Scientist: How does an antibody hold a site where a loop rich in arginine and glycine lies beside hydrophobic side chains on helices? That is the problem posed by this bacterial partition protein.

The target sequence is: MIAFESKAVINPTAFKEVLLVGGVESATIRVADKGLVLVLRIAGEDRILGQYRGGPRYFRSLDGAVSLLIQHGIYQLEADVKGWKPKTLTKKGGELLSGISIEP

The starting antibody Fv is: VH: QVQLVQSGAEVKKPGASVKVSCKASGYTFTEYWMEWVRQAPRQGLEWMGEINPKSGETRLNQKFKDRVTMTRDTSTSTVYMELSSLRSEDTAVYYCARFANQEGLDYWGQGTLVTVSS VL: DIVMTQTPLSLSVTPGQPASISCRSSQSLLDILFEHFLYWYLHKPGQPPQLLIYEADVLYSGVPDRFSGSGSGTDFTLKISRVEAEDVGVYYCMQQLQVPITFGGGTKVEIK

Co-folded model of the target and the binder:
Amino acid sequence: MIAFESKAVINPTAFKEVLLVGGVESATIRVADKGLVLVLRIAGEDRILGQYRGGPRYFRSLDGAVSLLIQHGIYQLEADVKGWKPKTLTKKGGELLSGISIEP
Amino acid sequence: QVQLVQSGAEVKKPGASVKVSCKASGYTFTEYWMEWVRQAPRQGLEWMGEINPKSGETRLNQKFKDRVTMTRDTSTSTVYMELSSLRSEDTAVYYCARFANQEGLDYWGQGTLVTVSS
Amino acid sequence: DIVMTQTPLSLSVTPGQPASISCRSSQSLLDILFEHFLYWYLHKPGQPPQLLIYEADVLYSGVPDRFSGSGSGTDFTLKISRVEAEDVGVYYCMQQLQVPITFGGGTKVEIK
Repeated sequence: MIAFESKAVINPTAFKEVLLVGGVESATIRVADKGLVLVLRIAGEDRILGQYRGGPRYFRSLDGAVSLLIQHGIYQLEADVKGWKPKTLTKKGGELLSGISIEP
Repeated sequence: QVQLVQSGAEVKKPGASVKVSCKASGYTFTEYWMEWVRQAPRQGLEWMGEINPKSGETRLNQKFKDRVTMTRDTSTSTVYMELSSLRSEDTAVYYCARFANQEGLDYWGQGTLVTVSS
Repeated sequence: DIVMTQTPLSLSVTPGQPASISCRSSQSLLDILFEHFLYWYLHKPGQPPQLLIYEADVLYSGVPDRFSGSGSGTDFTLKISRVEAEDVGVYYCMQQLQVPITFGGGTKVEIK
């Protein structure tokens, strides 16, 4: 779980402008409190993809986050999945399958 | 335990003003925008505007912009909506609702009936 | 402003039978982030509205899984696989792609 400063967030409007000029240098998917967040390297700085009213955009799955990157021509990414509960390790309702641990 | 508790029903005459309060508890008040939505009798839901409790910034529906004021008091975790120059068509139930960025209006107050009668 | 049009205006359903409600927006609700800014609410008499579905197809926590949402762009559907007495009320779709936030006109669901 990684805490974020609000000033590190890039809103979707600014993100669109960065995409138009090919300004995303790298992308990393990370686990946060409410789901996955997308960390983008822009002009040498790390920024968290945000929402229009502020705060991080949370993704419910790696597939959803990856889908966004693919749709914008980004095919190389890193993922830090410590603490993530993937579907194949969980029951309906989000509980871990019996005998599964995601702790280090 | 997120809870939004609104002030009680009001009866007003045309031309008066009304101020409805919405007290929040069970979450960090300044992290979520607060929305105001009303419903007149036999009508649908109508958005009136929103306030950012951290900054005090508001975004108002142009229909009400010159008649509505939204404020907040962070020390009491309370938002206020004041509607002036009341008309009979302002008779409605007024709701506050918390805006969660992805989930939308996830928690609503119980509603405040404002009756405007001559 | 984005206009939200719901059909039908009312629906009378035999208990245990499915129900389907349509919502159409005057412009696409798809964001560049591939999310639909479309929400479904149920407004029961004497209660505030309650959230059922967010982002067009995500079931809100605690909502029974007989509710589902689908659609994209401008056309969206709420389905109830088996209507129960507790599902009676007025259903609203809502968009929040842009302000002003706007709601559909509502669909009243009744048990016959």

Colleague: All structures and effects here come from computation, not from experiment. Numbering runs sequentially along each chain, not by an antibody scheme. I mark antibody residues as heavy-chain or light-chain.

Scientist: What happens with light-chain Ile32 to Phe and Glu35 to Gln, both in CDR-L1?

Colleague: A large predicted gain, and this variant becomes the current lead. The phenyl ring keeps the contact with target Lys16 and adds packing against Pro12 and His72. The glutamine gives up a salt bridge to target Arg57 but still rests against it, and hydrogen-bonds to Gln51. Either swap, or both, could be responsible.

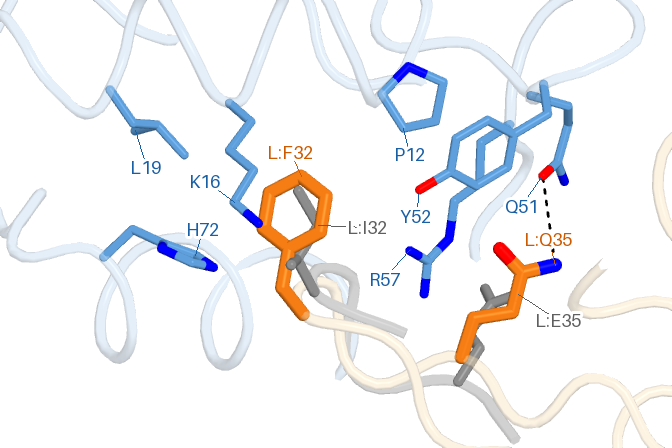
Light-chain Ile32 to Phe and Glu35 to Gln, with old side chains gray, new ones orange, and target residues including Pro12, Lys16, Gln51, Arg57 and His72 blue. Only one of the repeated predictions is pictured each time, with dashes for its possible hydrogen bonds; the discussion ignores those that don't recur across predictions.

Scientist: And heavy-chain Glu50 to Gln with heavy-chain Asn101 to Met?

Colleague: Predicted affinity falls sharply. In the lead, the CDR-H2 glutamate forms a salt bridge with target Arg53, and the CDR-H3 asparagine hydrogen-bonds to the backbone of target Pro56. Removing that charge and that amide plausibly costs both, but the variant's modelled placement is too uncertain to read contacts from.

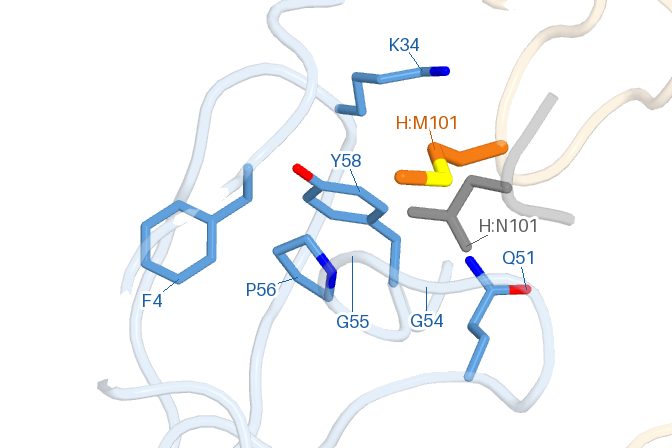
Heavy-chain Asn101 to Met, near target Gln51, Gly54, Gly55 and Pro56.

Scientist: What about light-chain Gln35 to Ser?

Colleague: It scores far below the lead. Serine hydrogen-bonds to target Arg57, but loses the packing there and the bond to Gln51. It is probably too short to serve both residues as glutamine does.

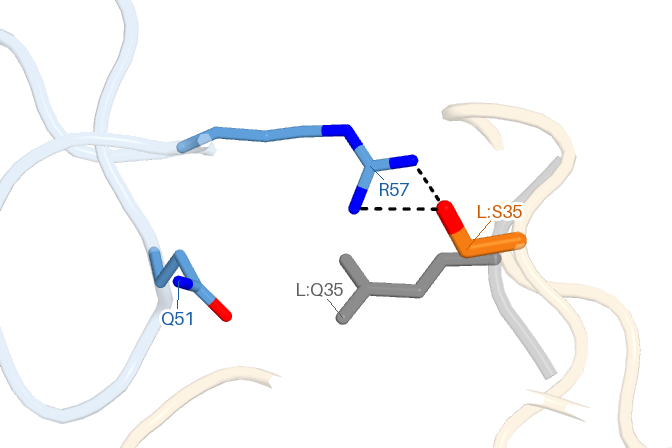
Light-chain Gln35 to Ser, with target Gln51 and Arg57.

Scientist: How does light-chain Phe37 to Met fare?

Colleague: That is expected to hurt. The CDR-L1 ring lies against target Tyr52, whereas methionine finds no lasting contact. A flexible chain seems a poor substitute for a flat aromatic partner.

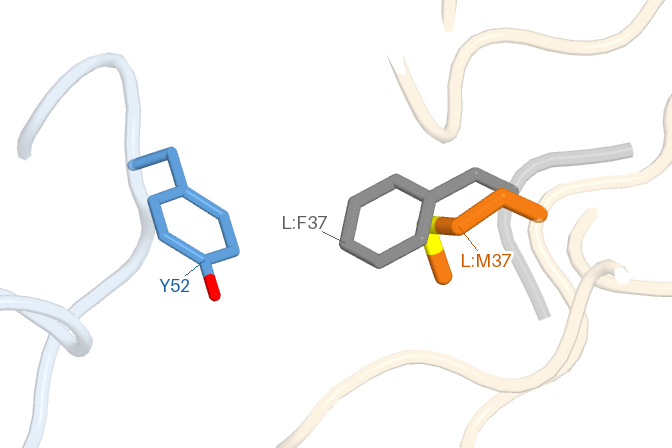
Light-chain Phe37 to Met, with target Tyr52.

Scientist: What does heavy-chain Ala100 to Gly do in CDR-H3?

Colleague: Predicted affinity rises, and the swap joins the current lead. Neither residue holds a contact with the target, but the neighbours change. Heavy-chain Asn101 loses its bond to target Pro56 and settles against Gly54, while heavy-chain Gln102 gains a hydrogen bond to target Gln51. Glycine's backbone freedom may let the loop fit more closely.

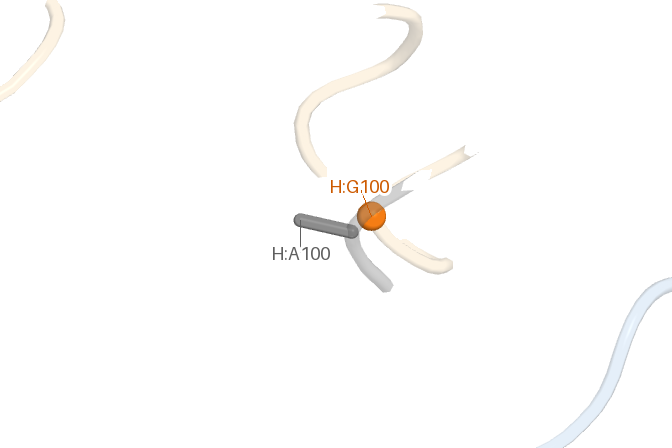
Heavy-chain Ala100 to Gly, with no target residue near enough to draw.

Scientist: Take light-chain Phe32 to Trp together with light-chain Gln96 to Trp.

Colleague: The pair gives a predicted loss. Light-chain Trp32 reaches target Leu19 and hydrogen-bonds to Tyr52, but its backbone no longer bonds to His72. In CDR-L3, light-chain Trp96 only grazes target Arg53, where glutamine makes a hydrogen bond. The added bulk apparently fails to repay the lost bonds, though neither swap can be singled out.

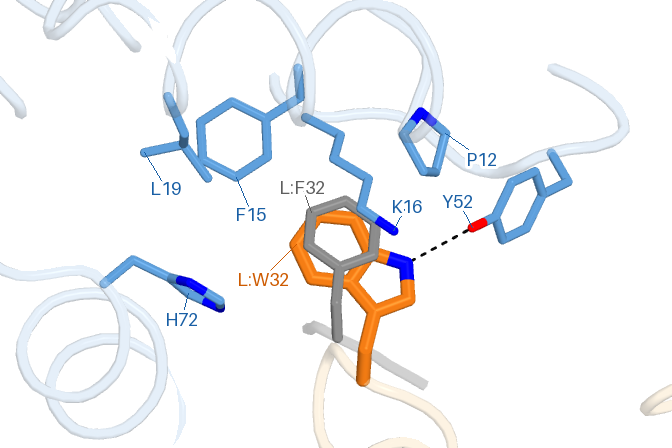
Light-chain Phe32 to Trp, among target Pro12, Lys16, Leu19, Tyr52 and His72.

Scientist: And light-chain Phe32 to Val, by itself?

Colleague: A large predicted loss. Valine touches target Pro12, Phe15 and Lys16 and keeps the backbone bond to His72, but no longer packs against that histidine. Heavy-chain Asn101 also lets go of target Gly54. A small branched side chain seems unable to span this patch as the ring does.

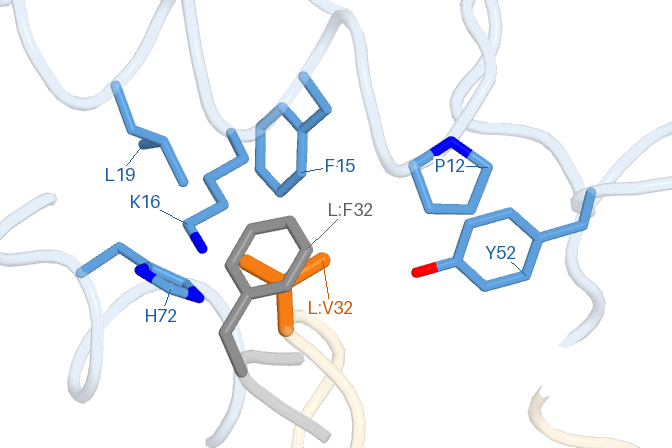
Light-chain Phe32 to Val, among target Pro12, Phe15, Lys16 and His72.

Scientist: In CDR-L2, what comes of light-chain Val58 to Asp?

Colleague: It scores about level with the lead and is not kept. Aspartate preserves the packing against target Arg60 and adds a salt bridge. The cost of stripping water from both charges may cancel their attraction.

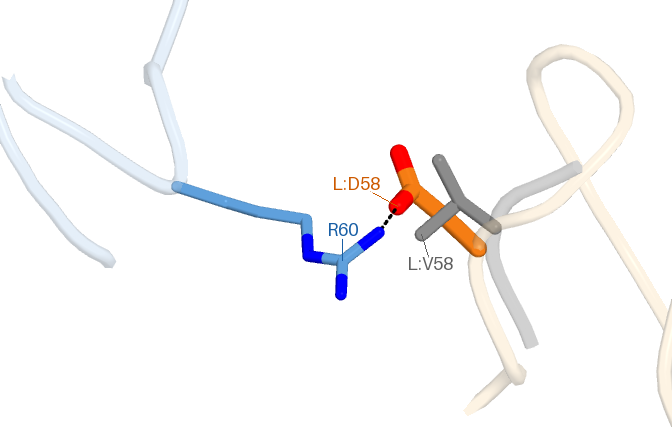
Light-chain Val58 to Asp, with target Arg60.

Scientist: What about light-chain Gln35 to Asn plus light-chain Ile101 to Tyr?

Colleague: Together they are expected to hurt badly. The CDR-L3 tyrosine packs against and hydrogen-bonds to target Arg53, which isoleucine hardly reaches. However, asparagine, one carbon shorter than glutamine, loses the bond to target Gln51. That echoes the serine variant, although the tyrosine may share the blame.

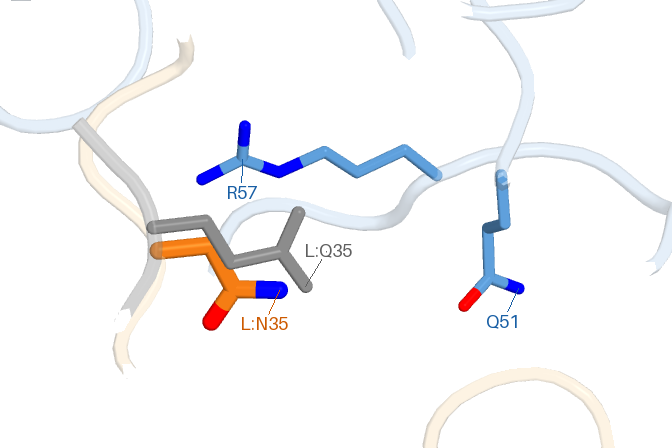
Light-chain Gln35 to Asn, with target Gln51 and Arg57.

Scientist: How do heavy-chain Arg59 to Gly and light-chain Leu33 to Gln compare with the lead?

Colleague: They score far below it. Glycine removes a CDR-H2 positive charge near target Arg53, which in principle eases repulsion. But the leucine sits among target Pro12, Phe15, Leu49, Leu68 and His72, and glutamine loses Phe15 and His72. A polar amide in that greasy pocket is a likely cost, though the swaps are not separated.

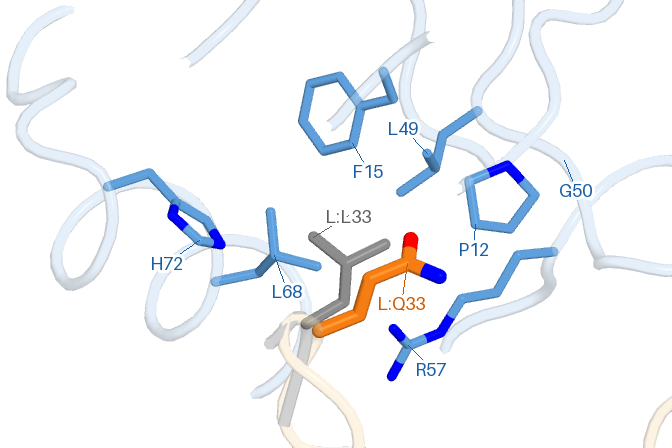
Light-chain Leu33 to Gln, among target Pro12, Phe15, Leu49, Leu68 and His72.

Scientist: And heavy-chain Phe99 to Glu with light-chain Phe32 to Leu?

Colleague: Predicted affinity falls. The CDR-H3 glutamate lies against target Arg53, as the ring does, without forming a salt bridge. Leucine keeps its packing with target Lys16 but not with Pro12 or His72. Losing either aromatic surface could account for it.

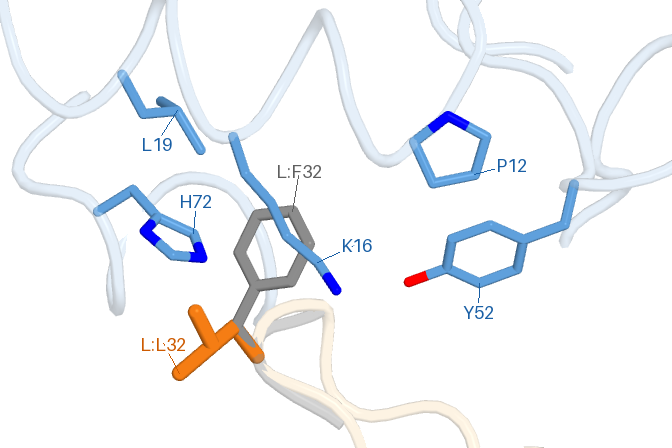
Light-chain Phe32 to Leu, near target Pro12, Lys16 and His72.

Scientist: What does the charge reversal of heavy-chain Glu31 to Lys do?

Colleague: The prediction is essentially unchanged, so the lead stays. This CDR-H1 glutamate only brushes target Ser6, and lysine makes no stable contact. The position looks too peripheral for its charge to matter.

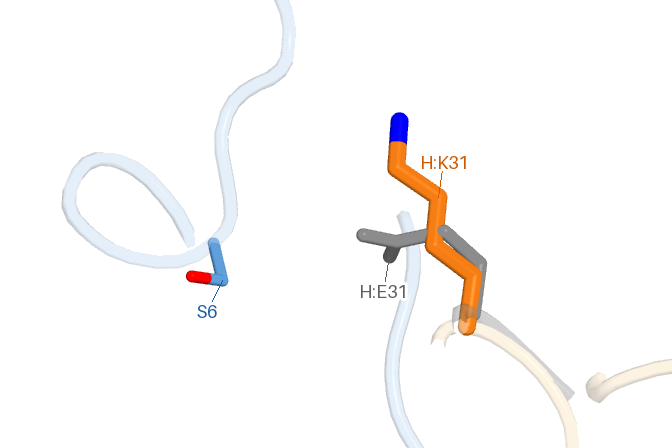
Heavy-chain Glu31 to Lys, with target Ser6.

Scientist: How about light-chain Phe37 to Ile?

Colleague: It scores below the lead. Like methionine, isoleucine loses contact with target Tyr52, which suggests that hydrophobicity is insufficient without the ring's reach and shape.

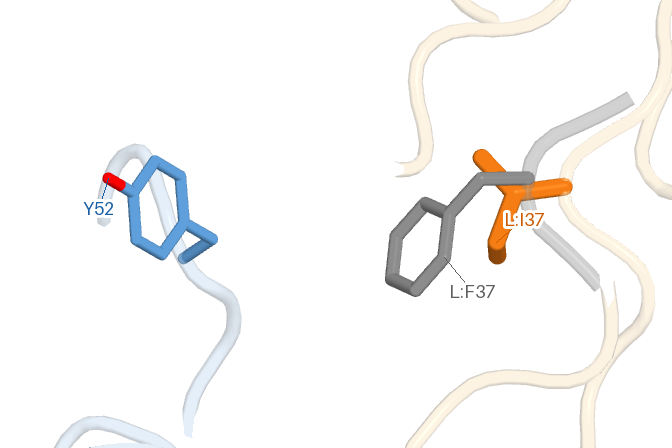
Light-chain Phe37 to Ile, with target Tyr52.

Scientist: What of light-chain Phe32 to Ile and Gln35 to Glu, restoring those starting residues?

Colleague: Predicted affinity falls steeply. Isoleucine loses target Pro12, and glutamate regains the salt bridge to Arg57 while losing the bond to Gln51. The phenylalanine and glutamine pair is thus still favored with heavy-chain Gly100 present.

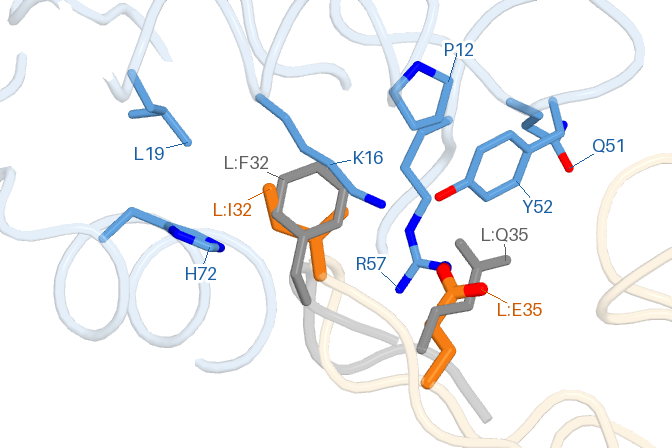
Light-chain Phe32 to Ile and Gln35 to Glu, near target Pro12, Lys16, Gln51, Arg57 and His72.

Scientist: And light-chain Gln35 to Phe with light-chain Phe37 to Tyr?

Colleague: That is a predicted loss. Tyrosine retains the contact with target Tyr52. The new phenylalanine packs against target Arg57, Phe59 and Leu68, but its ring cannot supply the hydrogen bond to Gln51. That missing bond fits the other swaps at this position, though the tyrosine's own effect is unknown.

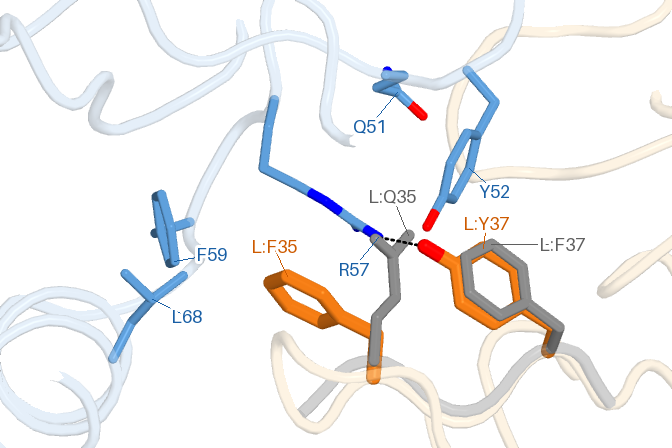
Light-chain Gln35 to Phe and Phe37 to Tyr, with target Gln51, Tyr52, Arg57, Phe59 and Leu68.

Scientist: What follows from light-chain Leu33 to Pro and light-chain Phe37 to Asp?

Colleague: The variant scores far below the lead, and the antibody shifts on the target. Proline leaves most of the leucine's pocket, touching only target Ser67 and Leu68, and the backbone bond to Arg57 disappears. Aspartate loses target Tyr52. Two hydrophobic anchors go at once, and proline may also reshape CDR-L1.

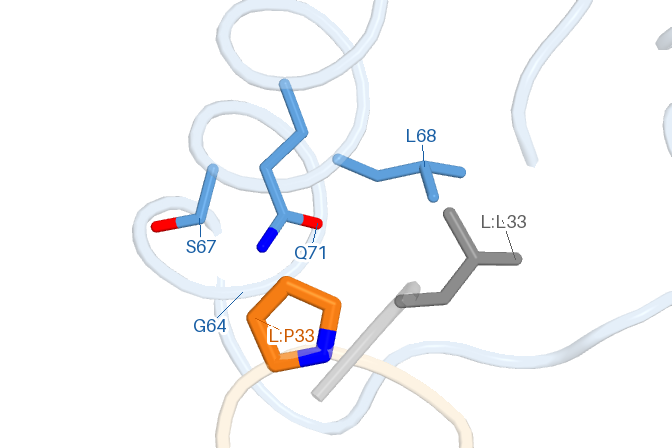
Light-chain Leu33 to Pro, with the old binder laid onto the new pose, near target Gly64, Ser67, Leu68 and Gln71.

Scientist: And light-chain Leu29 to Val?

Colleague: No appreciable change is predicted, and the swap is not carried forward. Neither side chain at this CDR-L1 position steadily engages the target. A salt bridge appears between heavy-chain Glu35 and target Arg53, without evident benefit.

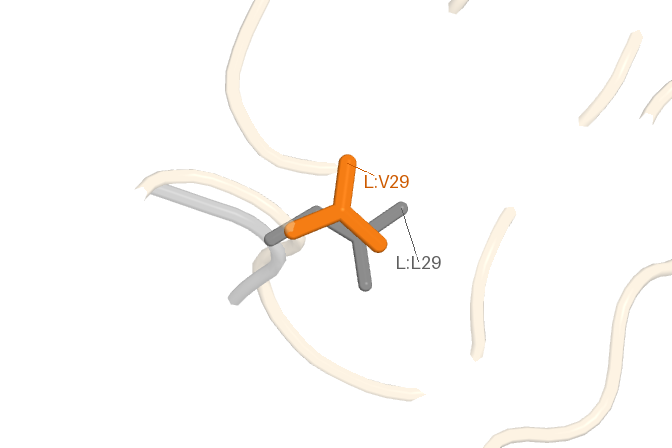
Light-chain Leu29 to Val, with no target residue near enough to draw.

Scientist: Which design comes out best overall?

Colleague: The one carrying light-chain Ile32 to Phe, light-chain Glu35 to Gln and heavy-chain Ala100 to Gly. It scores far above the start, with moderate confidence in its predicted interface.

Its sequence is: VH: QVQLVQSGAEVKKPGASVKVSCKASGYTFTEYWMEWVRQAPRQGLEWMGEINPKSGETRLNQKFKDRVTMTRDTSTSTVYMELSSLRSEDTAVYYCARFGNQEGLDYWGQGTLVTVSS VL: DIVMTQTPLSLSVTPGQPASISCRSSQSLLDFLFQHFLYWYLHKPGQPPQLLIYEADVLYSGVPDRFSGSGSGTDFTLKISRVEAEDVGVYYCMQQLQVPITFGGGTKVEIK

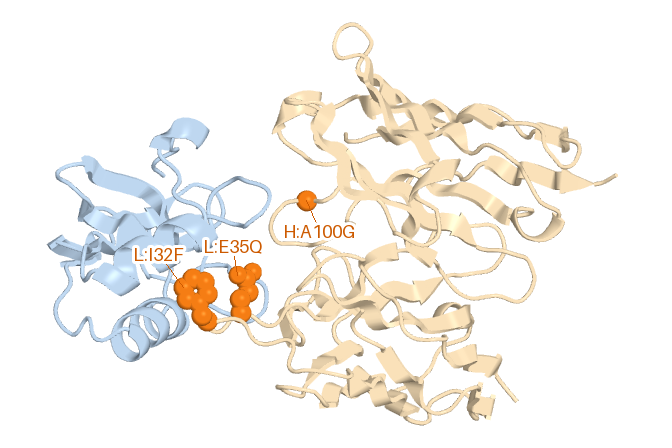
The whole final complex, with the target pale blue, the binder pale orange and the side chains that differ from the start as orange spheres.

Scientist: So what does this target want from a binder?

Colleague: The predictions favor a closely fitted CDR-L1. Light-chain Phe32 spans target Pro12, Lys16 and His72, light-chain Leu33 fills the hydrophobic pocket, and light-chain Phe37 offers a ring to target Tyr52. Light-chain Gln35 supplies a neutral amide long enough to reach target Gln51 while lying along Arg57.

They also favor heavy-chain Gly100, perhaps because it helps neighbouring amides meet target Gln51 and Gly54. Around target Arg53, they support keeping acidic heavy-chain Glu50, aromatic heavy-chain Phe99 and polar light-chain Gln96, though that evidence, like the evidence for the pocket leucine, comes only from paired swaps.

They disfavor trading the CDR-L1 rings at light-chain positions 32 and 37 for aliphatic side chains, shortening light-chain Gln35, or making the pocket residue polar. An extra salt bridge or more bulk does not by itself promise a predicted gain.